The binder, a nanobody, covers a stretch of β-strands and adjoining loops on its target, a DUF3168 domain-containing protein. This surface mixes hydrophobic patches with histidines, small polar side chains and acidic residues.

Target sequence: MDPQQEIFTELRARLLRLFPNSVYDGALPDASTPYPFLYLGESTADDDANKSAVFGEVTQSVHVWMADVKKRGTLSSMMLDVKKVARAINRTKNFQWQVSGIHQTILPDKTTKTPLLHGVVEMTFSFS

Starting nanobody sequence: EVQLVESGGGLVQAGGSLRLSCVASGITLKHRILAWYRQPPGNERDWVATIDGRLKIYADSVKGRFTVSRDNAKNTLYLQMNSLEPEDTATYYCWDLRTDIWGQGTLVTVSS

Co-folded model of the target and the binder:
């Protein structure tokens, strides 16, 4: 199985254990989907031009949606859980893994009447 | 060296349209999470739009009027702005999540 599929499958499975029935991928879930939920975004396998690694890296985004703009602390806690789950993945069937980078933001529209908060966590997994 | 350079700003009457461009050098924009922000005069920088692959999301204040897109062949991020209002007057910035680098900004002025 290719490394991109292995890490995606493992991450998804671990997130579903923490957030049952709340993890989506592929098409965005419909408007009736209960908040909060997680969405696994774009996944790419990359060769870094500055690397001579034996194997490579996989980059995966996780989006977290929260219906209550007053619950930024709860959103931050969910994002920390995502990062903790990712860092705990050391091995899948064919590969060893290490998180080599994490970038994140919270996308509030302070002037908006939107009821939503949106967190983004982009994680890079190095494999060997 | 990574650089993001915005262009396409200017003076436009309310109801008009502009397309902003953000050309990247030193990085490839394909597969990146990218965003547009704007800073109205005398105010804080506000989020406008984000693109992550096929996912495009917008601040409520611009939904239906603005469209974010990316041309990977030109290594360029775009913001199409339609039905412009005086409240859209701001300096617009593009931003790359992975590098946390901002462009220098392009000024959009919407006159009534």
């Amino acid at each position: 199985m290719d490394p991109q599929q292995e890490i995606f499958t493992e991450l998804r499975a671990r997130l579903l254990r923490l957030f049952p029935n709340s993890v989506y991928d592929g098409a965005l879930p419909d408007a009736s989907t209960p908040y909060p939920f997680l969405y696994l975004g774009e996944s790419t396998a990359d060769d870094d031009a500055n690397k001579s690694a034996v194997f490579g890296e996989v980059t995966q985004s996780v989006h977290v949606w929260m219906a209550d703009v007053k619950k930024r602390g709860t959103l931050s806690s969910m994002m920390l859980d995502v990062k903790k789950v990712a860092r705990a993945i050391n091995r899948t069937k064919n590969f060893q893994w290490q998180v080599s980078g994490i970038h994140q933001t919270i996308l509030p529209d302070k002037t908006t009447k939107t009821p939503l908060l949106h967190g983004v966590v982009e994680m890079t997994f190095s494999f060997s | 060296e990574v650089q993001l350079v915005e262009s396409g700003g200017g003076l436009v009457q309310a109801g008009g349209s502009l397309r902003l461009s953000c050309v990247a050098s030193g990085i490839t924009l394909k597969h990146r999470i990218l965003a547009w922000y704007r800073q109205p005069p005398g105010n804080e920088r506000d989020w406008v739009a984000t693109i992550d692959g096929r996912l495009k999301i917008y601040a409520d204040s611009v939904k239906g009027r603005f469209t974010v897109s990316r041309d990977n062949a030109k290594n360029t991020l775009y913001l199409q702005m339609n039905s412009l209002e005086p409240e859209d007057t701001a300096t617009y910035y593009c931003w790359d999540l992975r590098t946390d680098i901002w462009g220098q900004g392009t000024l959009v002025t919407v006159s009534s």

Residues are numbered sequentially along each chain, not by an antibody scheme. Each candidate is made from, and compared with, the incumbent, meaning the best design so far. All structures and outcomes here are computed predictions, and none has been checked by experiment.

## Candidate 1

What does Asp52→Asn do in the binder's CDR2?

Prediction: It ranks worse. Asp52 hydrogen-bonds to target Ser61 and His63, although it lies near the like-charged Glu42. Asparagine removes the charge but yields no reliable binding pose, suggesting that the carboxylate suits those partners better than an amide does.

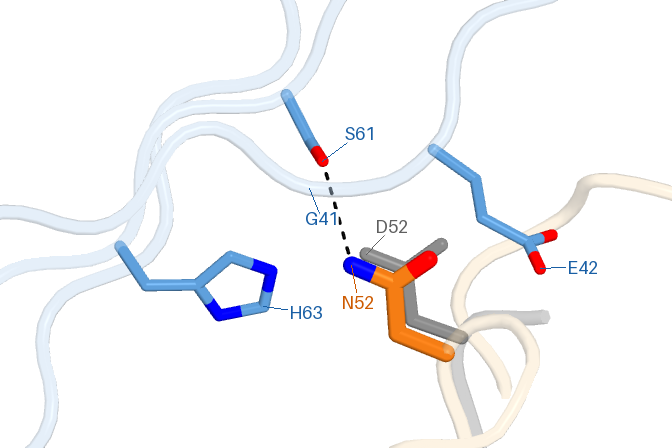
Asp52→Asn, with the old side chain gray, the new one orange, and target Gly41, Glu42, Ser61 and His63 blue. Here and below, any dashes link polar atoms that lie close in one sampled model; the text counts only contacts that most of the models share.

## Candidate 2

How does Leu97→Pro fare in CDR3?

Prediction: The calculation disfavors it. Leu97 rests against the target strand at His103, Gln104 and Thr105, whereas the proline variant cannot be placed with confidence. Proline's shorter reach and constrained backbone may both contribute.

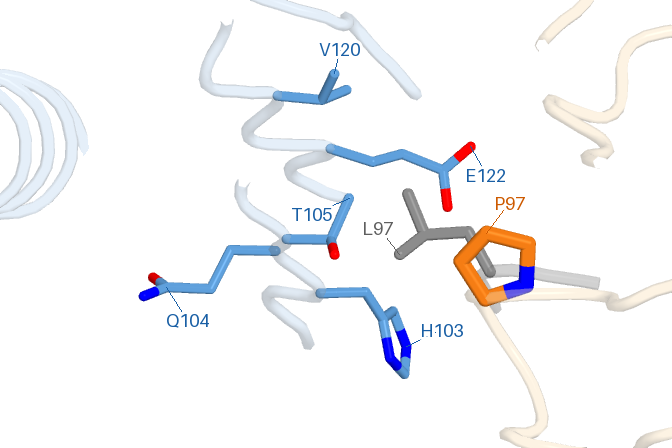
Leu97→Pro, laid onto the incumbent's pose beside target His103, Gln104 and Thr105.

## Candidate 3

Does Asp52→Pro in CDR2 help or hurt?

Prediction: It is expected to hurt. Proline cannot supply the side-chain hydrogen bonds to target Ser61 and His63, which may be why no dependable pose emerges.

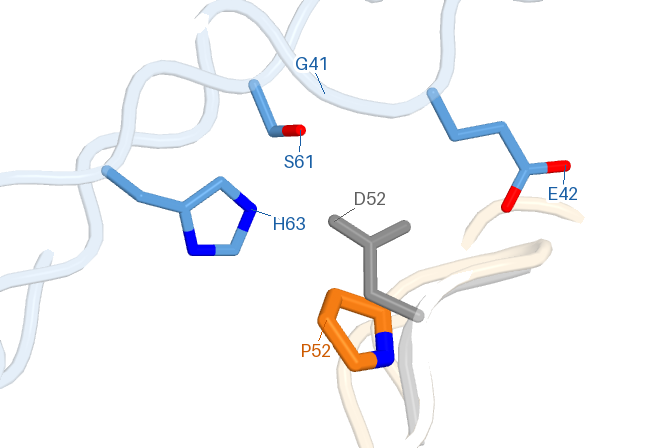
Asp52→Pro near target Gly41, Glu42, Ser61 and His63.

## Candidate 4

What follows from Gly53→His in CDR2?

Prediction: This candidate ranks far better and becomes the incumbent. Glycine offers only a backbone hydrogen bond to target Glu42, while histidine lies against Glu42 and hydrogen-bonds to target Thr44.

Nearby binder residues adjust too. Arg54 gains a salt bridge and a backbone hydrogen bond to Glu42, His31 moves its hydrogen bond from Glu42 to Thr44, and Asp52 no longer sits close to Glu42's negative charge. The benefit probably reflects this whole reorganized polar network.

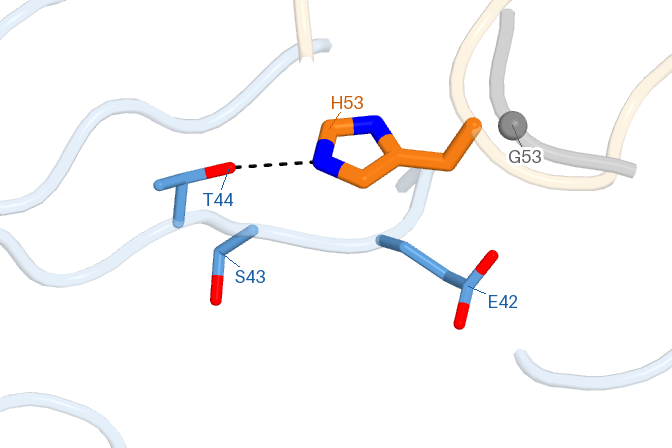
Gly53→His beside target Glu42, Ser43 and Thr44.

## Candidate 5

How does Ala59→Tyr, further along CDR2, compare?

Prediction: It is disfavored. Alanine only grazes target Asp109, while tyrosine contacts Asp109 and Thr111 and hydrogen-bonds to the latter's backbone. Binder Asp60 also escapes the like charge of Asp109. However, binder Trp47 loses contact with Asp109, and binder Ser61 with Thr111, so accommodating the ring may cost more than it returns.

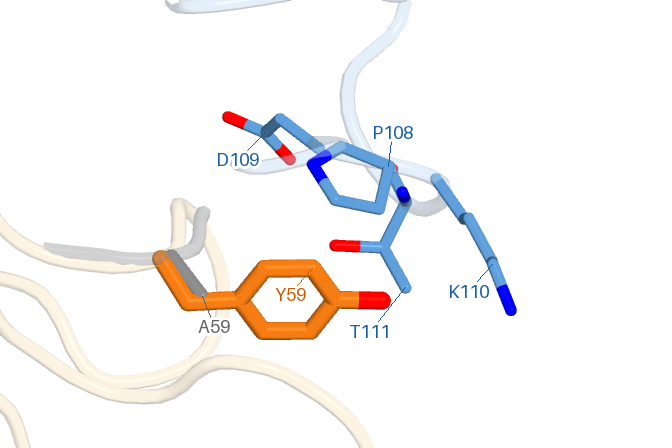
Ala59→Tyr with target Pro108, Asp109, Lys110 and Thr111.

## Candidate 6

What is the effect of Asp52→Tyr + Leu97→Ala + Arg98→Leu, spanning CDR2 and CDR3?

Prediction: The set is predicted to be strongly deleterious, and its placement is uncertain. In the incumbent, Arg98 forms a salt bridge with target Glu122 and meets target His103 through packing and a backbone hydrogen bond. The mutations remove its charge, the Asp52 carboxylate and most of the Leu97 side chain together, so the blame cannot be apportioned.

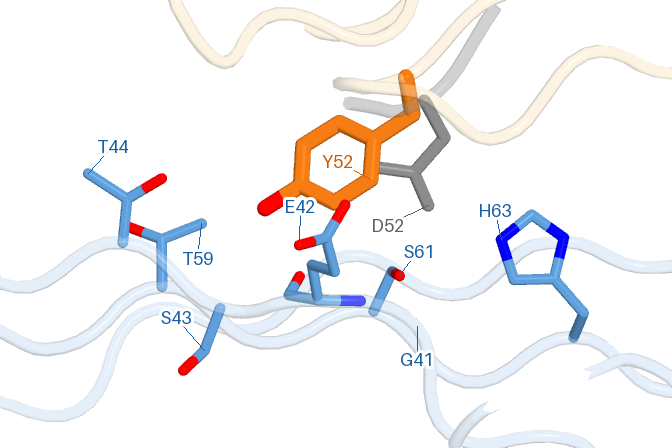
Asp52→Tyr, with the variant overlaid on the incumbent's pose near target Glu42, Ser61 and His63.

## Candidate 7

What happens with Arg98→Lys alone in CDR3?

Prediction: It ranks far worse. No trustworthy pose remains, even though the positive charge is kept. Arginine's longer reach and flat guanidinium group may be needed to pair with target Glu122 while lying against His103.

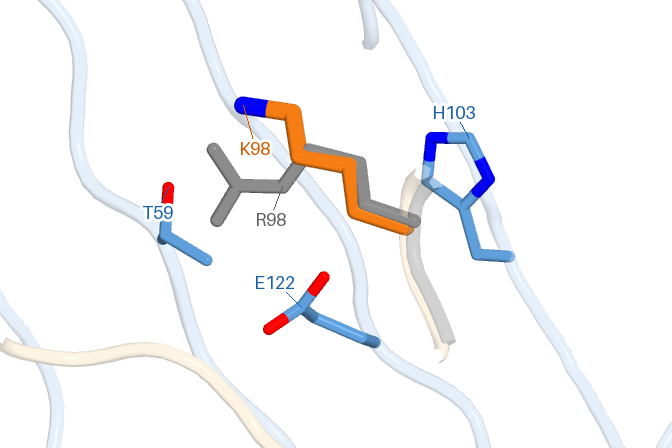
Arg98→Lys near target Thr59, His103 and Glu122.

## Candidate 8

Where does the CDR2 combination Thr50→Val + Tyr58→Trp + Ala59→Tyr rank?

Prediction: It ranks better, and all three mutations pass into the new incumbent. Valine keeps threonine's contact with target Leu107 but offers a wholly nonpolar surface. Position 58 still only brushes target Asp109. Tyr59 now lies against Leu107 and Asp109 and hydrogen-bonds to target His118.

In the binder's framework, Trp47 gains contact with target Pro108, while Glu44 loses its salt bridge to target Lys110. Since Ala59→Tyr alone is disfavored, the accompanying mutations appear to matter.

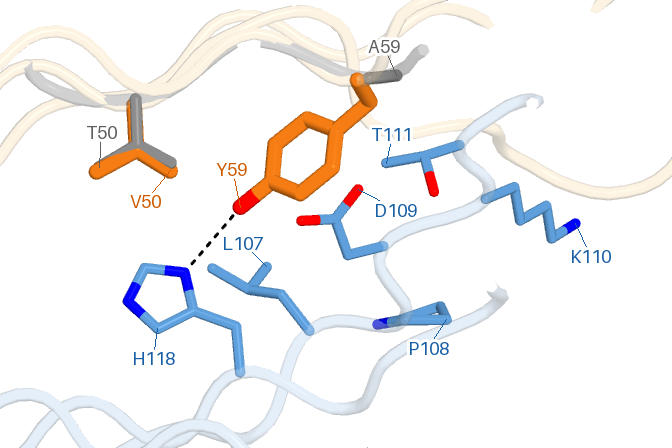
Ala59→Tyr + Thr50→Val with target Leu107, Pro108, Asp109 and His118.

## Candidate 9

How does Ile33→Asp + Leu97→Gly + Arg98→Lys fare across CDR1 and CDR3?

Prediction: It is expected to hurt greatly, and no clear binding mode is found. Ile33 sits against target Glu122, so aspartate there could bring like charges together. Glycine removes the Leu97 side chain from the target strand, and Arg98→Lys is already strongly disfavored alone. Their separate shares here are unknown.

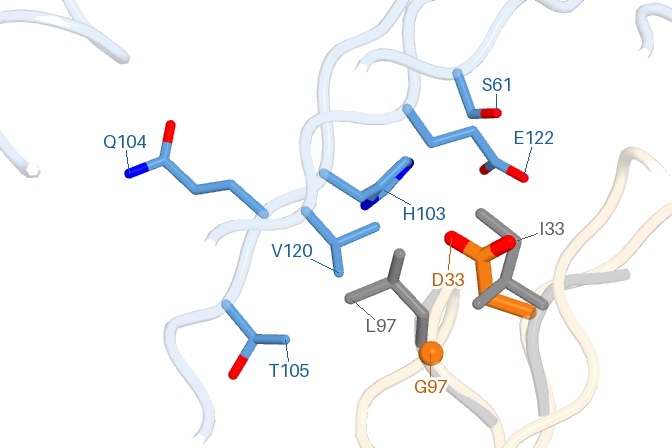
Leu97→Gly + Ile33→Asp, laid onto the incumbent's pose near target His103, Thr105, Val120 and Glu122.

## Candidate 10

What does Ile57→Leu do in CDR2?

Prediction: The calculation strongly disfavors it. Isoleucine touches both Trp65 and His118 of the target, while leucine keeps only Trp65. The two side chains are isomers, so the position of the branch probably decides the fit.

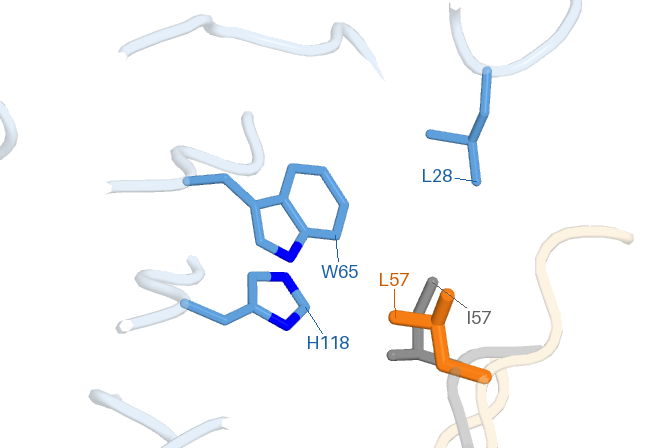
Ile57→Leu beside target Leu28, Trp65 and His118.

## Candidate 11

What comes of Leu55→Met + Leu97→Phe + Arg98→Glu in CDR2 and CDR3?

Prediction: This candidate ranks far worse and lacks a credible pose. In the incumbent, Leu55 nestles against target Leu28, Tyr39 and His63, and Leu97 against the His103 strand. Reshaping either could matter, and glutamate at 98 could repel target Glu122, but no single cause is isolated.

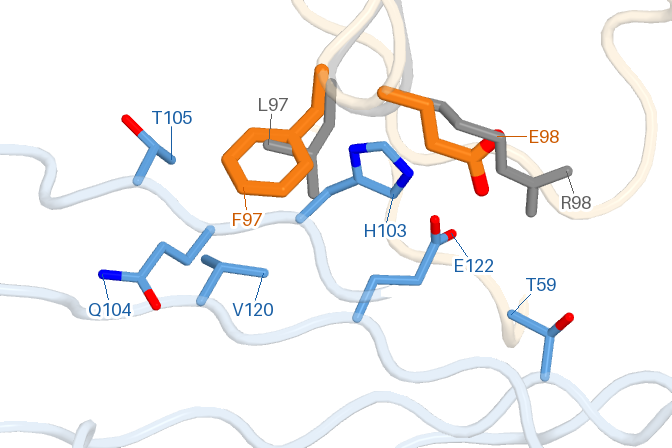
Leu97→Phe + Arg98→Glu, overlaid on the incumbent's pose near target His103, Thr105 and Glu122.

## Candidate 12

How does Leu97→Phe fare by itself?

Prediction: It is predicted to be deleterious. Phenylalanine keeps leucine's contacts and also reaches target Val120 and Glu122. Yet binder Trp95 loses contact with target Thr105, and binder Arg98 loses its backbone hydrogen bond to target His103. The larger ring seems to gain its contacts at the expense of its CDR3 neighbors.

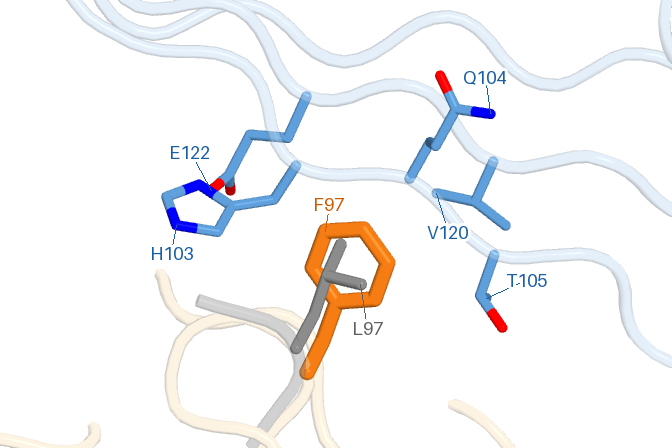
Leu97→Phe with target His103, Gln104, Thr105, Val120 and Glu122.

## Candidate 13

Does His53→Asn in CDR2 help or hurt?

Prediction: It is expected to hurt substantially. Asparagine still touches target Glu42 but lacks the hydrogen bond to target Thr44, and binder Arg54 loses its backbone hydrogen bond to Glu42. Polarity alone appears insufficient without histidine's reach and shape.

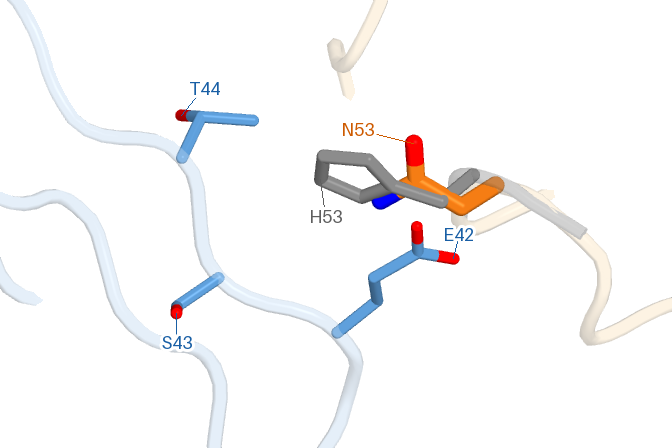
His53→Asn beside target Glu42, Ser43 and Thr44.

## Candidate 14

What is the effect of Asp52→Leu in CDR2?

Prediction: It ranks far worse, with the binder's position left unresolved. Leucine branches like aspartate but cannot hydrogen-bond to target Ser61 and His63. Together with the asparagine and proline results, this points to a preference for the carboxylate itself.

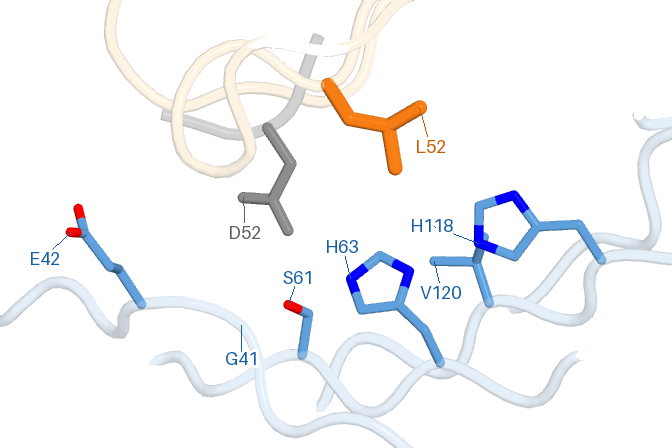
Asp52→Leu near target Glu42, Ser61, His63 and Val120.

## Candidate 15

How does Trp58→Tyr in CDR2 compare?

Prediction: The calculation favors it, and the new incumbent regains the starting residue here. Either ring makes only glancing contact with target Asp109, so the contacts do not explain the gain.

This design differs from candidate 5 only by Thr50→Val yet ranks above it. Valine is therefore predicted to be beneficial when Tyr59 is present, perhaps because it better matches the hydrophobic target Leu107.

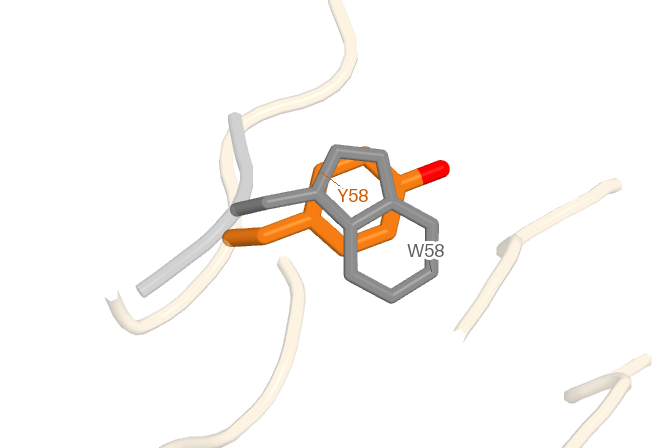
Trp58→Tyr, with no target residue close enough to be drawn.

## Candidate 16

What does Leu97→Phe do in CDR3 with Tyr58 in place?

Prediction: It is strongly disfavored. The ring again adds contacts with target Val120 and Glu122, but the losses now fall outside CDR3: binder Ile33, Ile57 and Tyr59 part from target Val120, His118 and Asp109, respectively. Extra bulk at 97 may shift how the whole binder sits.

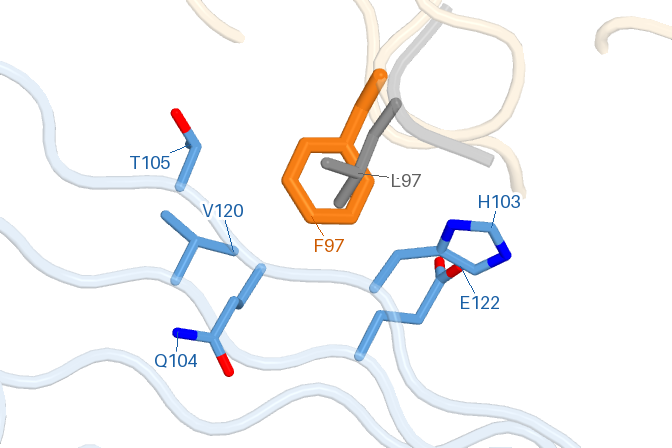
Leu97→Phe beside target His103, Gln104, Thr105, Val120 and Glu122.

## Candidate 17

What follows from Val50→Gln in CDR2?

Prediction: It is predicted to be highly deleterious. Valine rests on target Leu107, whereas glutamine gives no reliable complex. A longer, polar side chain probably fits poorly where the compact threonine and valine are both accommodated.

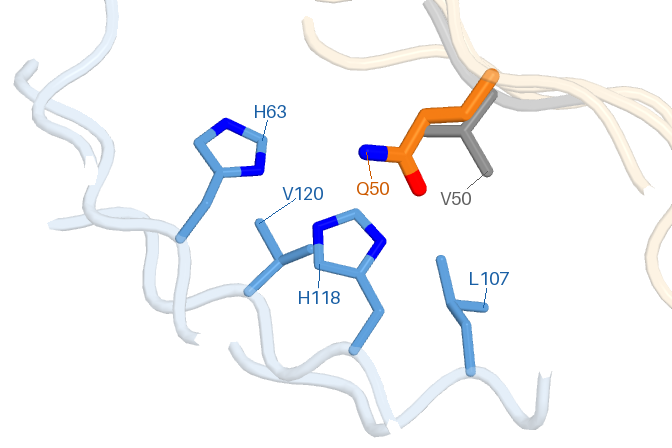
Val50→Gln near target His63, Leu107, His118 and Val120.

## What this target wants

The best design overall is candidate 15, which carries Thr50→Val + Gly53→His + Ala59→Tyr. It ranks far better than the start, and its interface is modelled with confidence.

Final nanobody sequence: EVQLVESGGGLVQAGGSLRLSCVASGITLKHRILAWYRQPPGNERDWVAVIDHRLKIYYDSVKGRFTVSRDNAKNTLYLQMNSLEPEDTATYYCWDLRTDIWGQGTLVTVSS

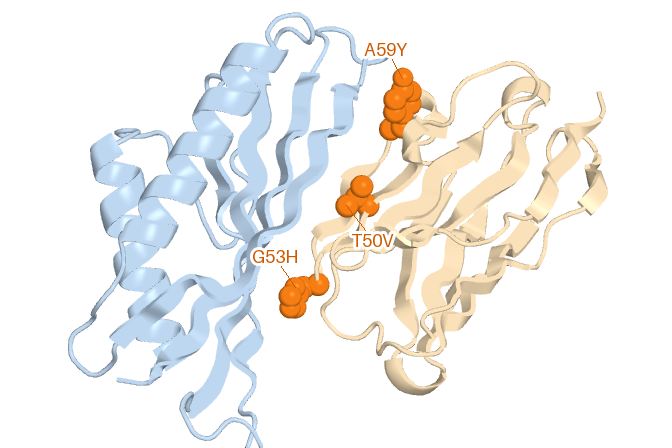
The whole final complex, with the target pale blue, the binder pale orange, and side chains that differ from the start as orange spheres.

The predictions favor a specific polar network in CDR2: aspartate at 52 for target Ser61 and His63, histidine at 53 for target Glu42 and Thr44, and Arg54 pairing with Glu42. Around it they favor closely fitted hydrophobic side chains, with Val50 on target Leu107 and Ile57 against target Trp65 and His118. Binder Leu55 covers target Leu28, Tyr39 and His63, while binder Trp47, Tyr59 and Asp60 line the target from Leu107 to Thr112. Tyr59 is favored only in company with Val50, and tyrosine is preferred to tryptophan at 58.

In CDR3, the calculation favors leucine at 97 along target His103 to Thr105 and arginine at 98 for target Glu122. It disfavors replacing Asp52, putting proline or phenylalanine at 97, or placing glutamine at 50. Even conservative swaps such as Arg98→Lys and Ile57→Leu are expected to hurt greatly, and a larger side chain should be judged by the contacts its neighbors lose as well as those it gains.